# Substitutions in a minibinder against a SnoaL-like protein

The target is a SnoaL-like domain-containing protein from Chitinophagaceae.

Target sequence: MRKILLGTIWVLMLAACKDQAAEKTAPTAIAGESTSTPPPVEFADQKYIDMGKKALEQFAAGNIDGWASMFAENIKFRWSAGDSLTGKAEVVKYWKDRRANVIESIEVSNDIWLPVKINEPQSIESKGTWLLNWHRVKATYKNKESLTFWVHIDMHYNNEGQVDEVIQYVDRAPIQAAVAKKK

Starting binder: HDEAEELRRQLRKLRRKKDQVEMALKIFKKFADDNGNNGDNGHFRFVMSILKALLDYAEREIERLERRLAKMS

In silico complex, binder last:
Amino acid sequence: MRKILLGTIWVLMLAACKDQAAEKTAPTAIAGESTSTPPPVEFADQKYIDMGKKALEQFAAGNIDGWASMFAENIKFRWSAGDSLTGKAEVVKYWKDRRANVIESIEVSNDIWLPVKINEPQSIESKGTWLLNWHRVKATYKNKESLTFWVHIDMHYNNEGQVDEVIQYVDRAPIQAAVAKKK
Amino acid sequence: HDEAEELRRQLRKLRRKKDQVEMALKIFKKFADDNGNNGDNGHFRFVMSILKALLDYAEREIERLERRLAKMS
């Protein structure tokens, strides 16, 4: 219902512009009245929010295999600083190592989810479905240090409904400093 | 009128989504500023571009629906 109503309003608003154009144009079978141009970026299906929340819960609980269950085999996991991991096996290995050896616990709060559909590229990044997420993390590390910080994540879904790209935005300098401290 | 009720429901939904985009934008701007990245990083520009485009979309849709409701009264 929400998608139909949004699509109808969008089409009706374009039709309102066509009403002015139609007053000066002949009726044409291929007519501009059918030119419903989607916006460059629009809201995507709410189902992605539930999928994202479940994955985040699994990650916070230390269930890396569950968190990675929706990943494509060729996934790229990127940080905003420019480094990356390629392939599901490498991503899972990295995060299992961090959960086992660096992170004692994670508590998530204040999560914000925006499912978006990119119809016109906004950068070199792929168009299509992206799920954007912000959340606060309280992380306790194996050395007993604790930090609270914001994390932003972009997740791209391929046509098979799998996550084939992740971009994580987090300032890792304070984390590295905290983890380096001796108890 | 059923049509007016449907438009009001759509407006409430869009206003909530706009509020979410505004909150996300505020958080992300502060996050970028705190990290010394005022839009110089291409990844940060990607997210900023998305949020601004969504905000523009939501604002235009709200205005169109408000005008349509006003004509029905």

Every structure and binding outcome here is computed, and none has been measured.

## 1. F46R

Problem: Binder F46, in helix 2, rests against target I118, E125 and W130. How does arginine fare there?

Solution: The variant ranks worse than the starting design, which remains the incumbent. R46 forms a salt bridge with target D154 and a hydrogen bond to Y169, but leaves I118 and W130. The polar gains probably cannot repay the lost hydrophobic packing.

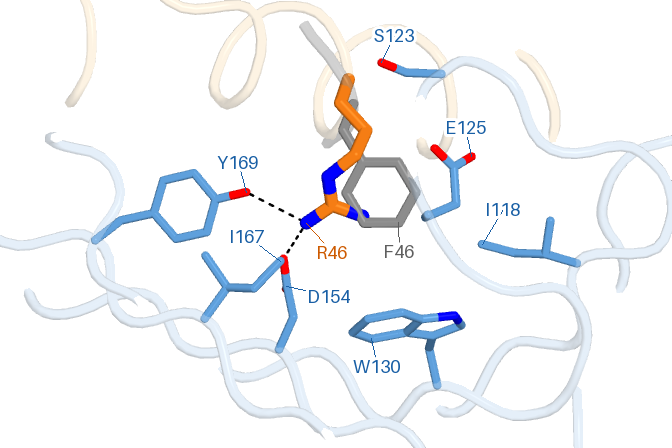
F46R near target I118, E125, W130 and D154, with the old side chain gray, the new one orange and target residues blue. In every panel, a dashed line is a polar contact in that particular model; the text goes by what most predictions agree on, which may be fewer bonds.

## 2. F44L

Problem: Binder F44, in helix 2, lies against target Y169. What does leucine do here?

Solution: It is predicted to diminish binding. L44 still touches Y169, but the pose shifts and binder N41 loses its hydrogen bond to the backbone of target S80. A flat ring may support this arrangement better.

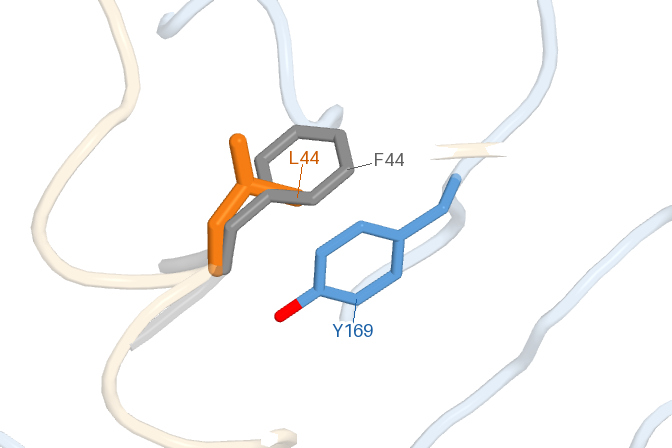
F44L beside target Y169.

## 3. E61M

Problem: Binder E61, in helix 2, has no steady target contact. What follows from making it methionine?

Solution: The ranking hardly moves, and the incumbent stays. M61 reaches target E33 and binder L14 meets target I30, while binder I27 leaves target W150. These changes may cancel out.

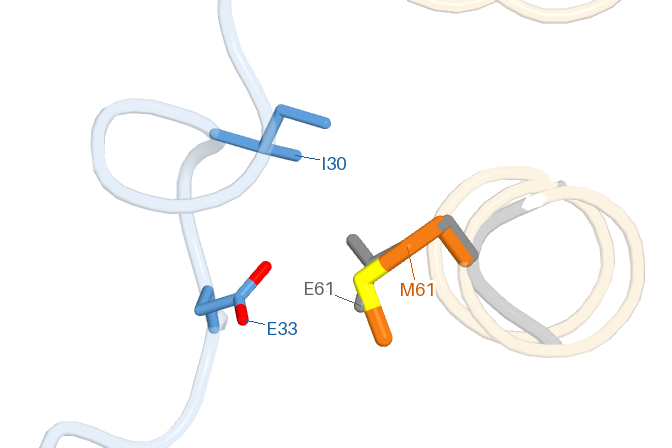
E61M with target I30 and E33.

## 4. V21L/A24T/L65F

Problem: In helix 1, binder V21 touches target F43 and L114, and A24 touches target W134. Binder L65, in helix 2, makes no lasting contact. How does the triple substitution compare?

Solution: It ranks far worse. L21 keeps only F43, T24 trades W134 for target M13, and F65 stays off the target. Larger side chains at 21 and 24 may displace helix 1, though neither is tested alone.

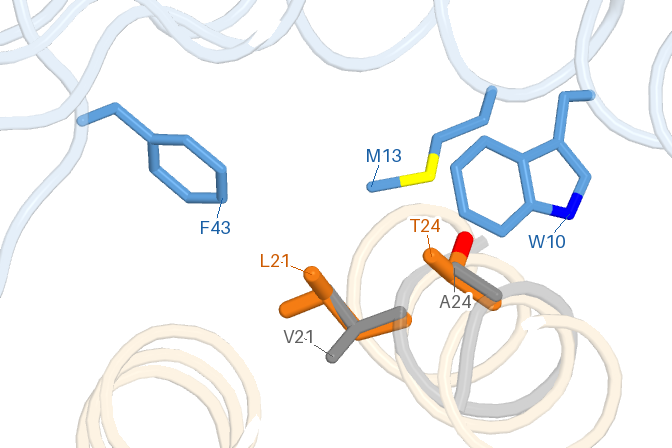
V21L and A24T with target W10, M13 and F43.

## 5. A24F/F31K/N35K

Problem: Along helix 1, binder A24 meets target W134, F31 meets W150 and Y169, and N35 meets D171. What happens with a phenylalanine and two lysines?

Solution: By the model, this variant is far less likely to bind. It has no reliable placement, so new contacts cannot be read. Crowding at 24 and a charge among the target's aromatic rings are both plausible causes.

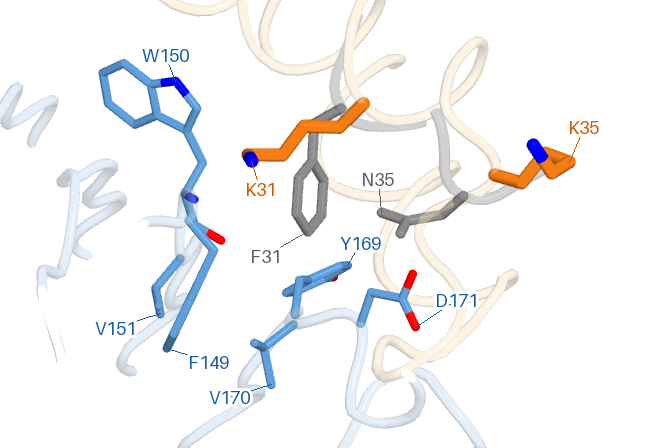
F31K and N35K laid onto the earlier pose, near target W150, Y169 and D171.

## 6. N35S/N41M/V47E

Problem: Binder N35 touches target D171, loop residue N41 hydrogen-bonds to the target's S80 backbone, and V47 in helix 2 sits against target H152 and Y169. What does replacing all three do?

Solution: The combination is computed to be highly unfavorable. S35 only grazes D171, and M41 loses steady contact. E47 hydrogen-bonds to H152 but lies near target D154, so repulsion between carboxylates may contribute.

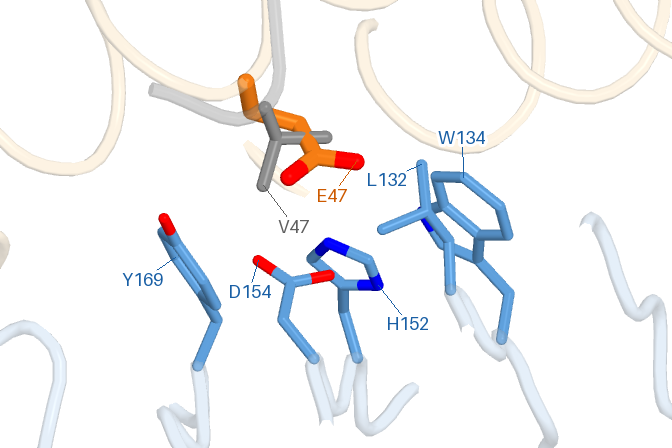
V47E among target W134, H152, D154 and Y169.

## 7. K13Q

Problem: Binder K13, in helix 1, has no consistent partner on the target. Does its charge matter?

Solution: The variant ranks about level with the incumbent and is not kept. Q13 finds no steady partner either, which suggests the charge contributes little.

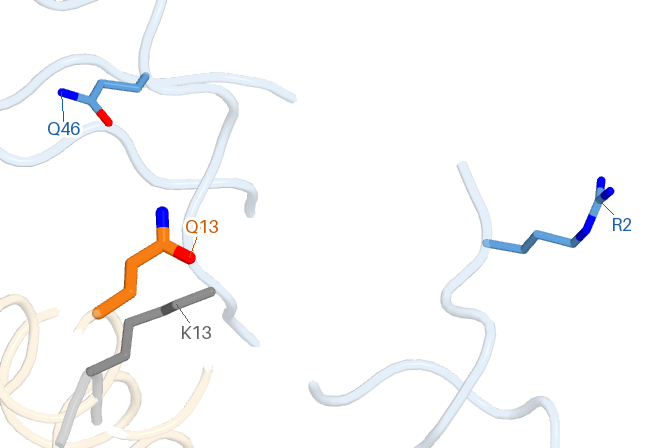
K13Q with target R2 and Q46.

## 8. F46H/Y57S/R68S

Problem: In helix 2, binder F46 contacts target I118, E125 and W130, Y57 covers target P39 and F43, and R68 has no steady contact. How do smaller polar residues fare?

Solution: They are predicted to destabilize the complex greatly. H46 hydrogen-bonds to target E125 and S57 to the target's V41 backbone, while S68 remains unengaged. Giving up aromatic packing at both sites probably costs more than those bonds return.

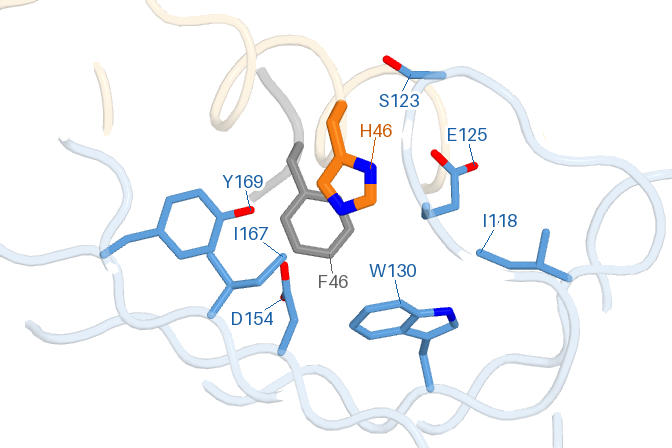
F46H near target I118, E125 and W130.

## 9. L54K

Problem: Binder L54, in helix 2, nestles against target V41, E42, F43 and V116. What is the effect of lysine?

Solution: This single substitution ranks far worse, and the model cannot place the binder with confidence. Despite nearby E42, the patch is mostly hydrophobic, and burying a charge there is probably costly.

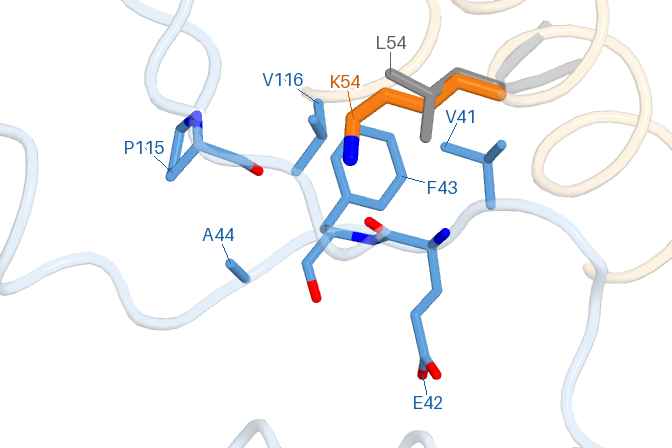
L54K laid onto the earlier pose, near target V41, E42, F43 and V116.

## 10. F31L

Problem: Binder F31, in helix 1, lies against target W150 and Y169. How does leucine compare?

Solution: F31L is predicted to boost binding and becomes the incumbent. L31 keeps both partners. Binder H43 swaps its backbone hydrogen bond to target Y169 for a hydrogen bond to D154, and binder V47 moves from Y169 to W134. Less bulk at 31 may let the helices settle more comfortably.

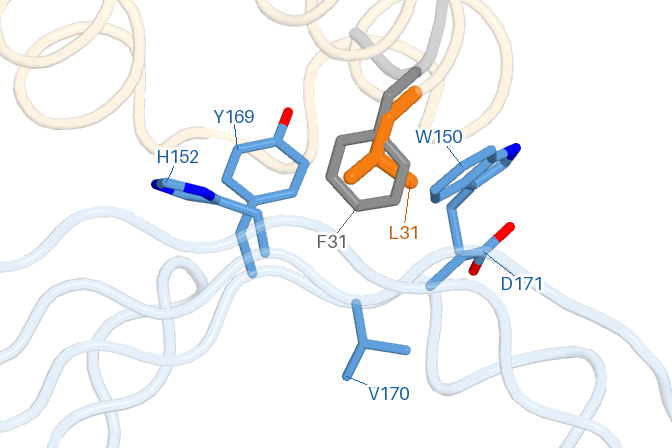
F31L beside target W150 and Y169.

## 11. V21A/I27W/F46Y

Problem: Binder V21 touches target F43 and L114, I27 touches W134 and W150, and F46 touches I118, E125 and W130. What comes of shrinking the first and enlarging the others?

Solution: The variant ranks far below the F31L incumbent. A21 retains only L114, W27 merely brushes target I112, and Y46 lies against target Q122 and E125. Each gives up hydrophobic partners, so the blame may be shared.

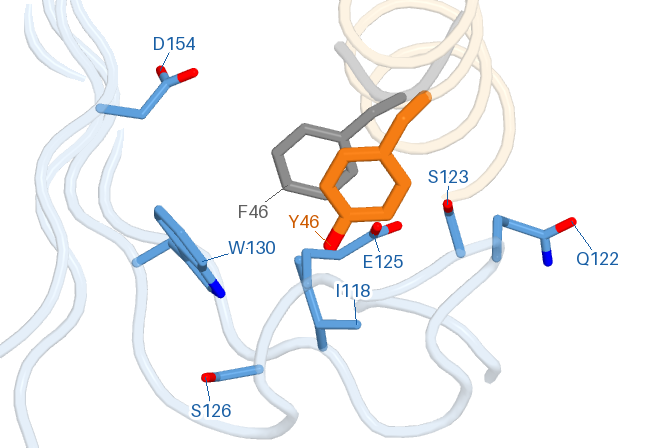
F46Y near target I118, Q122, E125 and W130.

## 12. L31V/N35H/L51Y

Problem: Binder L31 meets target W150 and Y169, N35 meets D171, and L51 in helix 2 meets W134. How does this trio of substitutions perform?

Solution: The model finds it less likely to bind. V31 touches W134 and W150, H35 hydrogen-bonds to D171, and Y51 reaches target L114 and L132 and hydrogen-bonds to H152. Yet binder A24, V47 and Y51 no longer pack against W134, which may outweigh the new bonds.

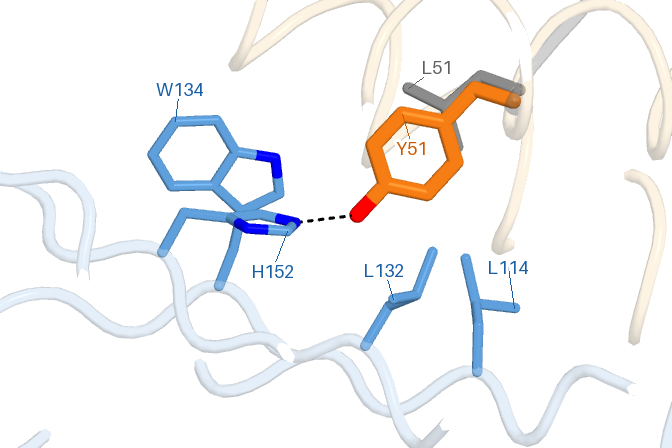
L51Y among target L114, L132, W134 and H152.

## 13. K17Q/L31A/I50V

Problem: In helix 1, binder K17 touches target F43, and L31 touches W150 and Y169. Binder I50, in helix 2, touches target V41, V116 and I118. What does shortening all three do?

Solution: The variant ranks better and takes over as incumbent, carrying all three substitutions forward. Q17 stays on F43, A31 has no steady contact, and V50 trades V41 for target Q122, which now hydrogen-bonds to binder S49. A closer fit at 50 or removing charge beside F43 could help, but this variant cannot separate the effects.

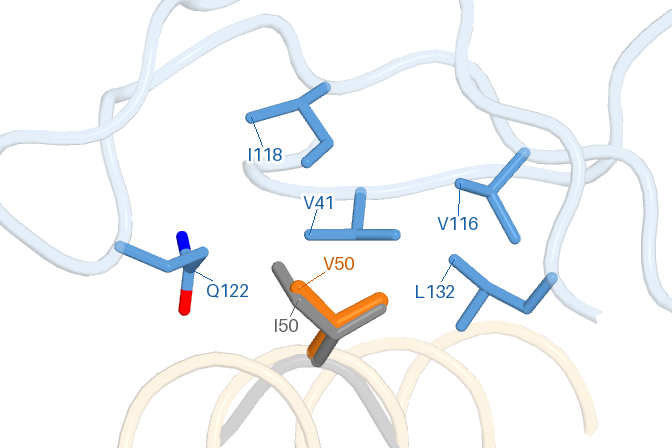
I50V with target V41, V116, I118 and Q122.

## 14. V50L

Problem: Binder V50 sits against target V116, I118 and Q122. How does leucine do in its place?

Solution: The substitution is computed to be unfavorable. L50 adds target V41 and L132 but leaves Q122, while binder S49 loses its hydrogen bond to Q122 and binder F46 leaves target S123. The larger side chain may push helix 2 away from that target loop.

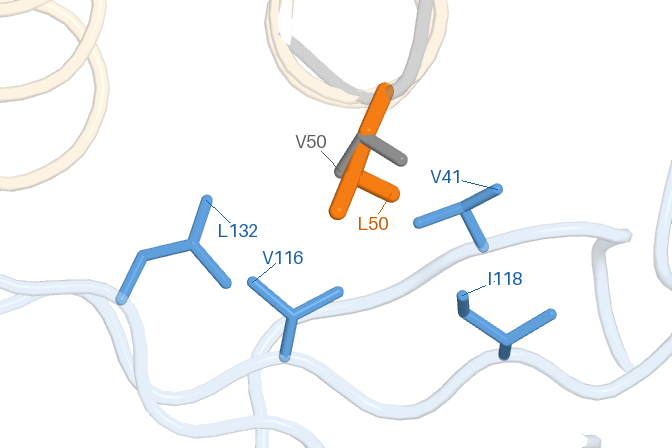
V50L with target V41, V116, I118 and L132.

## 15. A31L

Problem: Binder A31 makes no steady target contact. What does restoring leucine change?

Solution: Predicted binding is essentially unchanged, so alanine stays. L31 regains target W150 and Y169, apparently to little benefit. This suggests that the gain in variant 13 comes from K17Q, I50V or both.

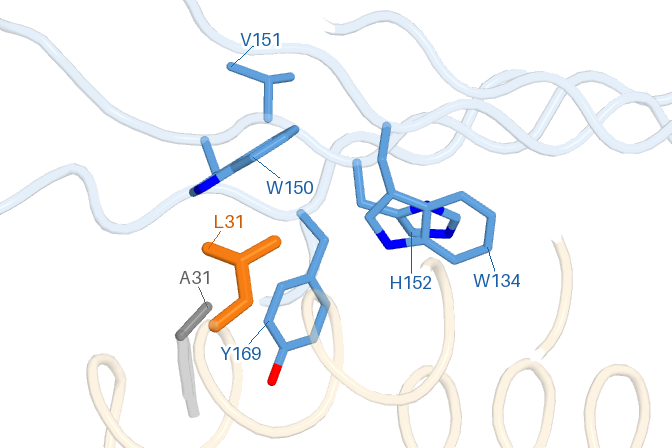
A31L near target W150 and Y169.

## What the target wants from a binder

The best design overall is variant 13, which differs from the start by K17Q/F31A/I50V. It ranks far better than the start, with a confidently predicted interface.

Final binder: HDEAEELRRQLRKLRRQKDQVEMALKIFKKAADDNGNNGDNGHFRFVMSVLKALLDYAEREIERLERRLAKMS

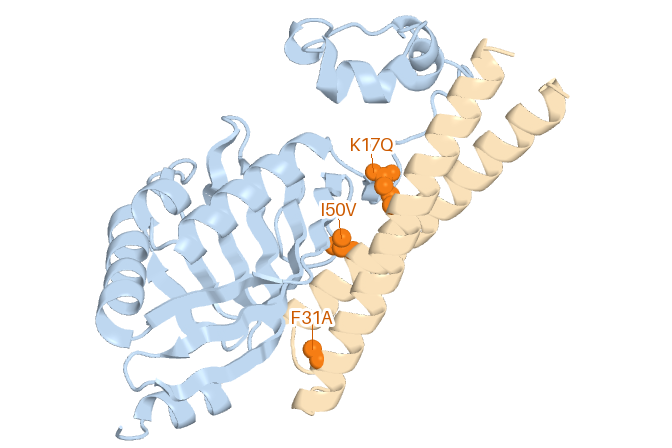
The final complex, with the target pale blue, the binder pale orange and the side chains that differ from the start as orange spheres.

The predictions favor two helices laying hydrophobic side chains across the target's strands. Single substitutions support leucine at binder 54 against target V41 and F43, phenylalanine at 46 against I118 and W130, and phenylalanine at 44. Compact valine is preferred to leucine at 50, where the S49 hydrogen bond to target Q122 may also help. At 31, leucine ranks above phenylalanine, and alanine serves about as well as leucine.

Evidence from combined substitutions is less direct. It favors keeping binder V21 and Y57 on target F43, and small A24 with aliphatic I27, V47 and L51 around target W134. Binder F28 also lies in this aromatic patch but is never varied, and Q17 is supported only alongside other changes. The substitutions tried at 13 and 61 make little difference.

The predictions argue against positive charges at 46 and 54, and probably against an acid near target D154 or extra bulk at 24. New hydrogen bonds and salt bridges repeatedly fail to rescue variants that give up hydrophobic packing.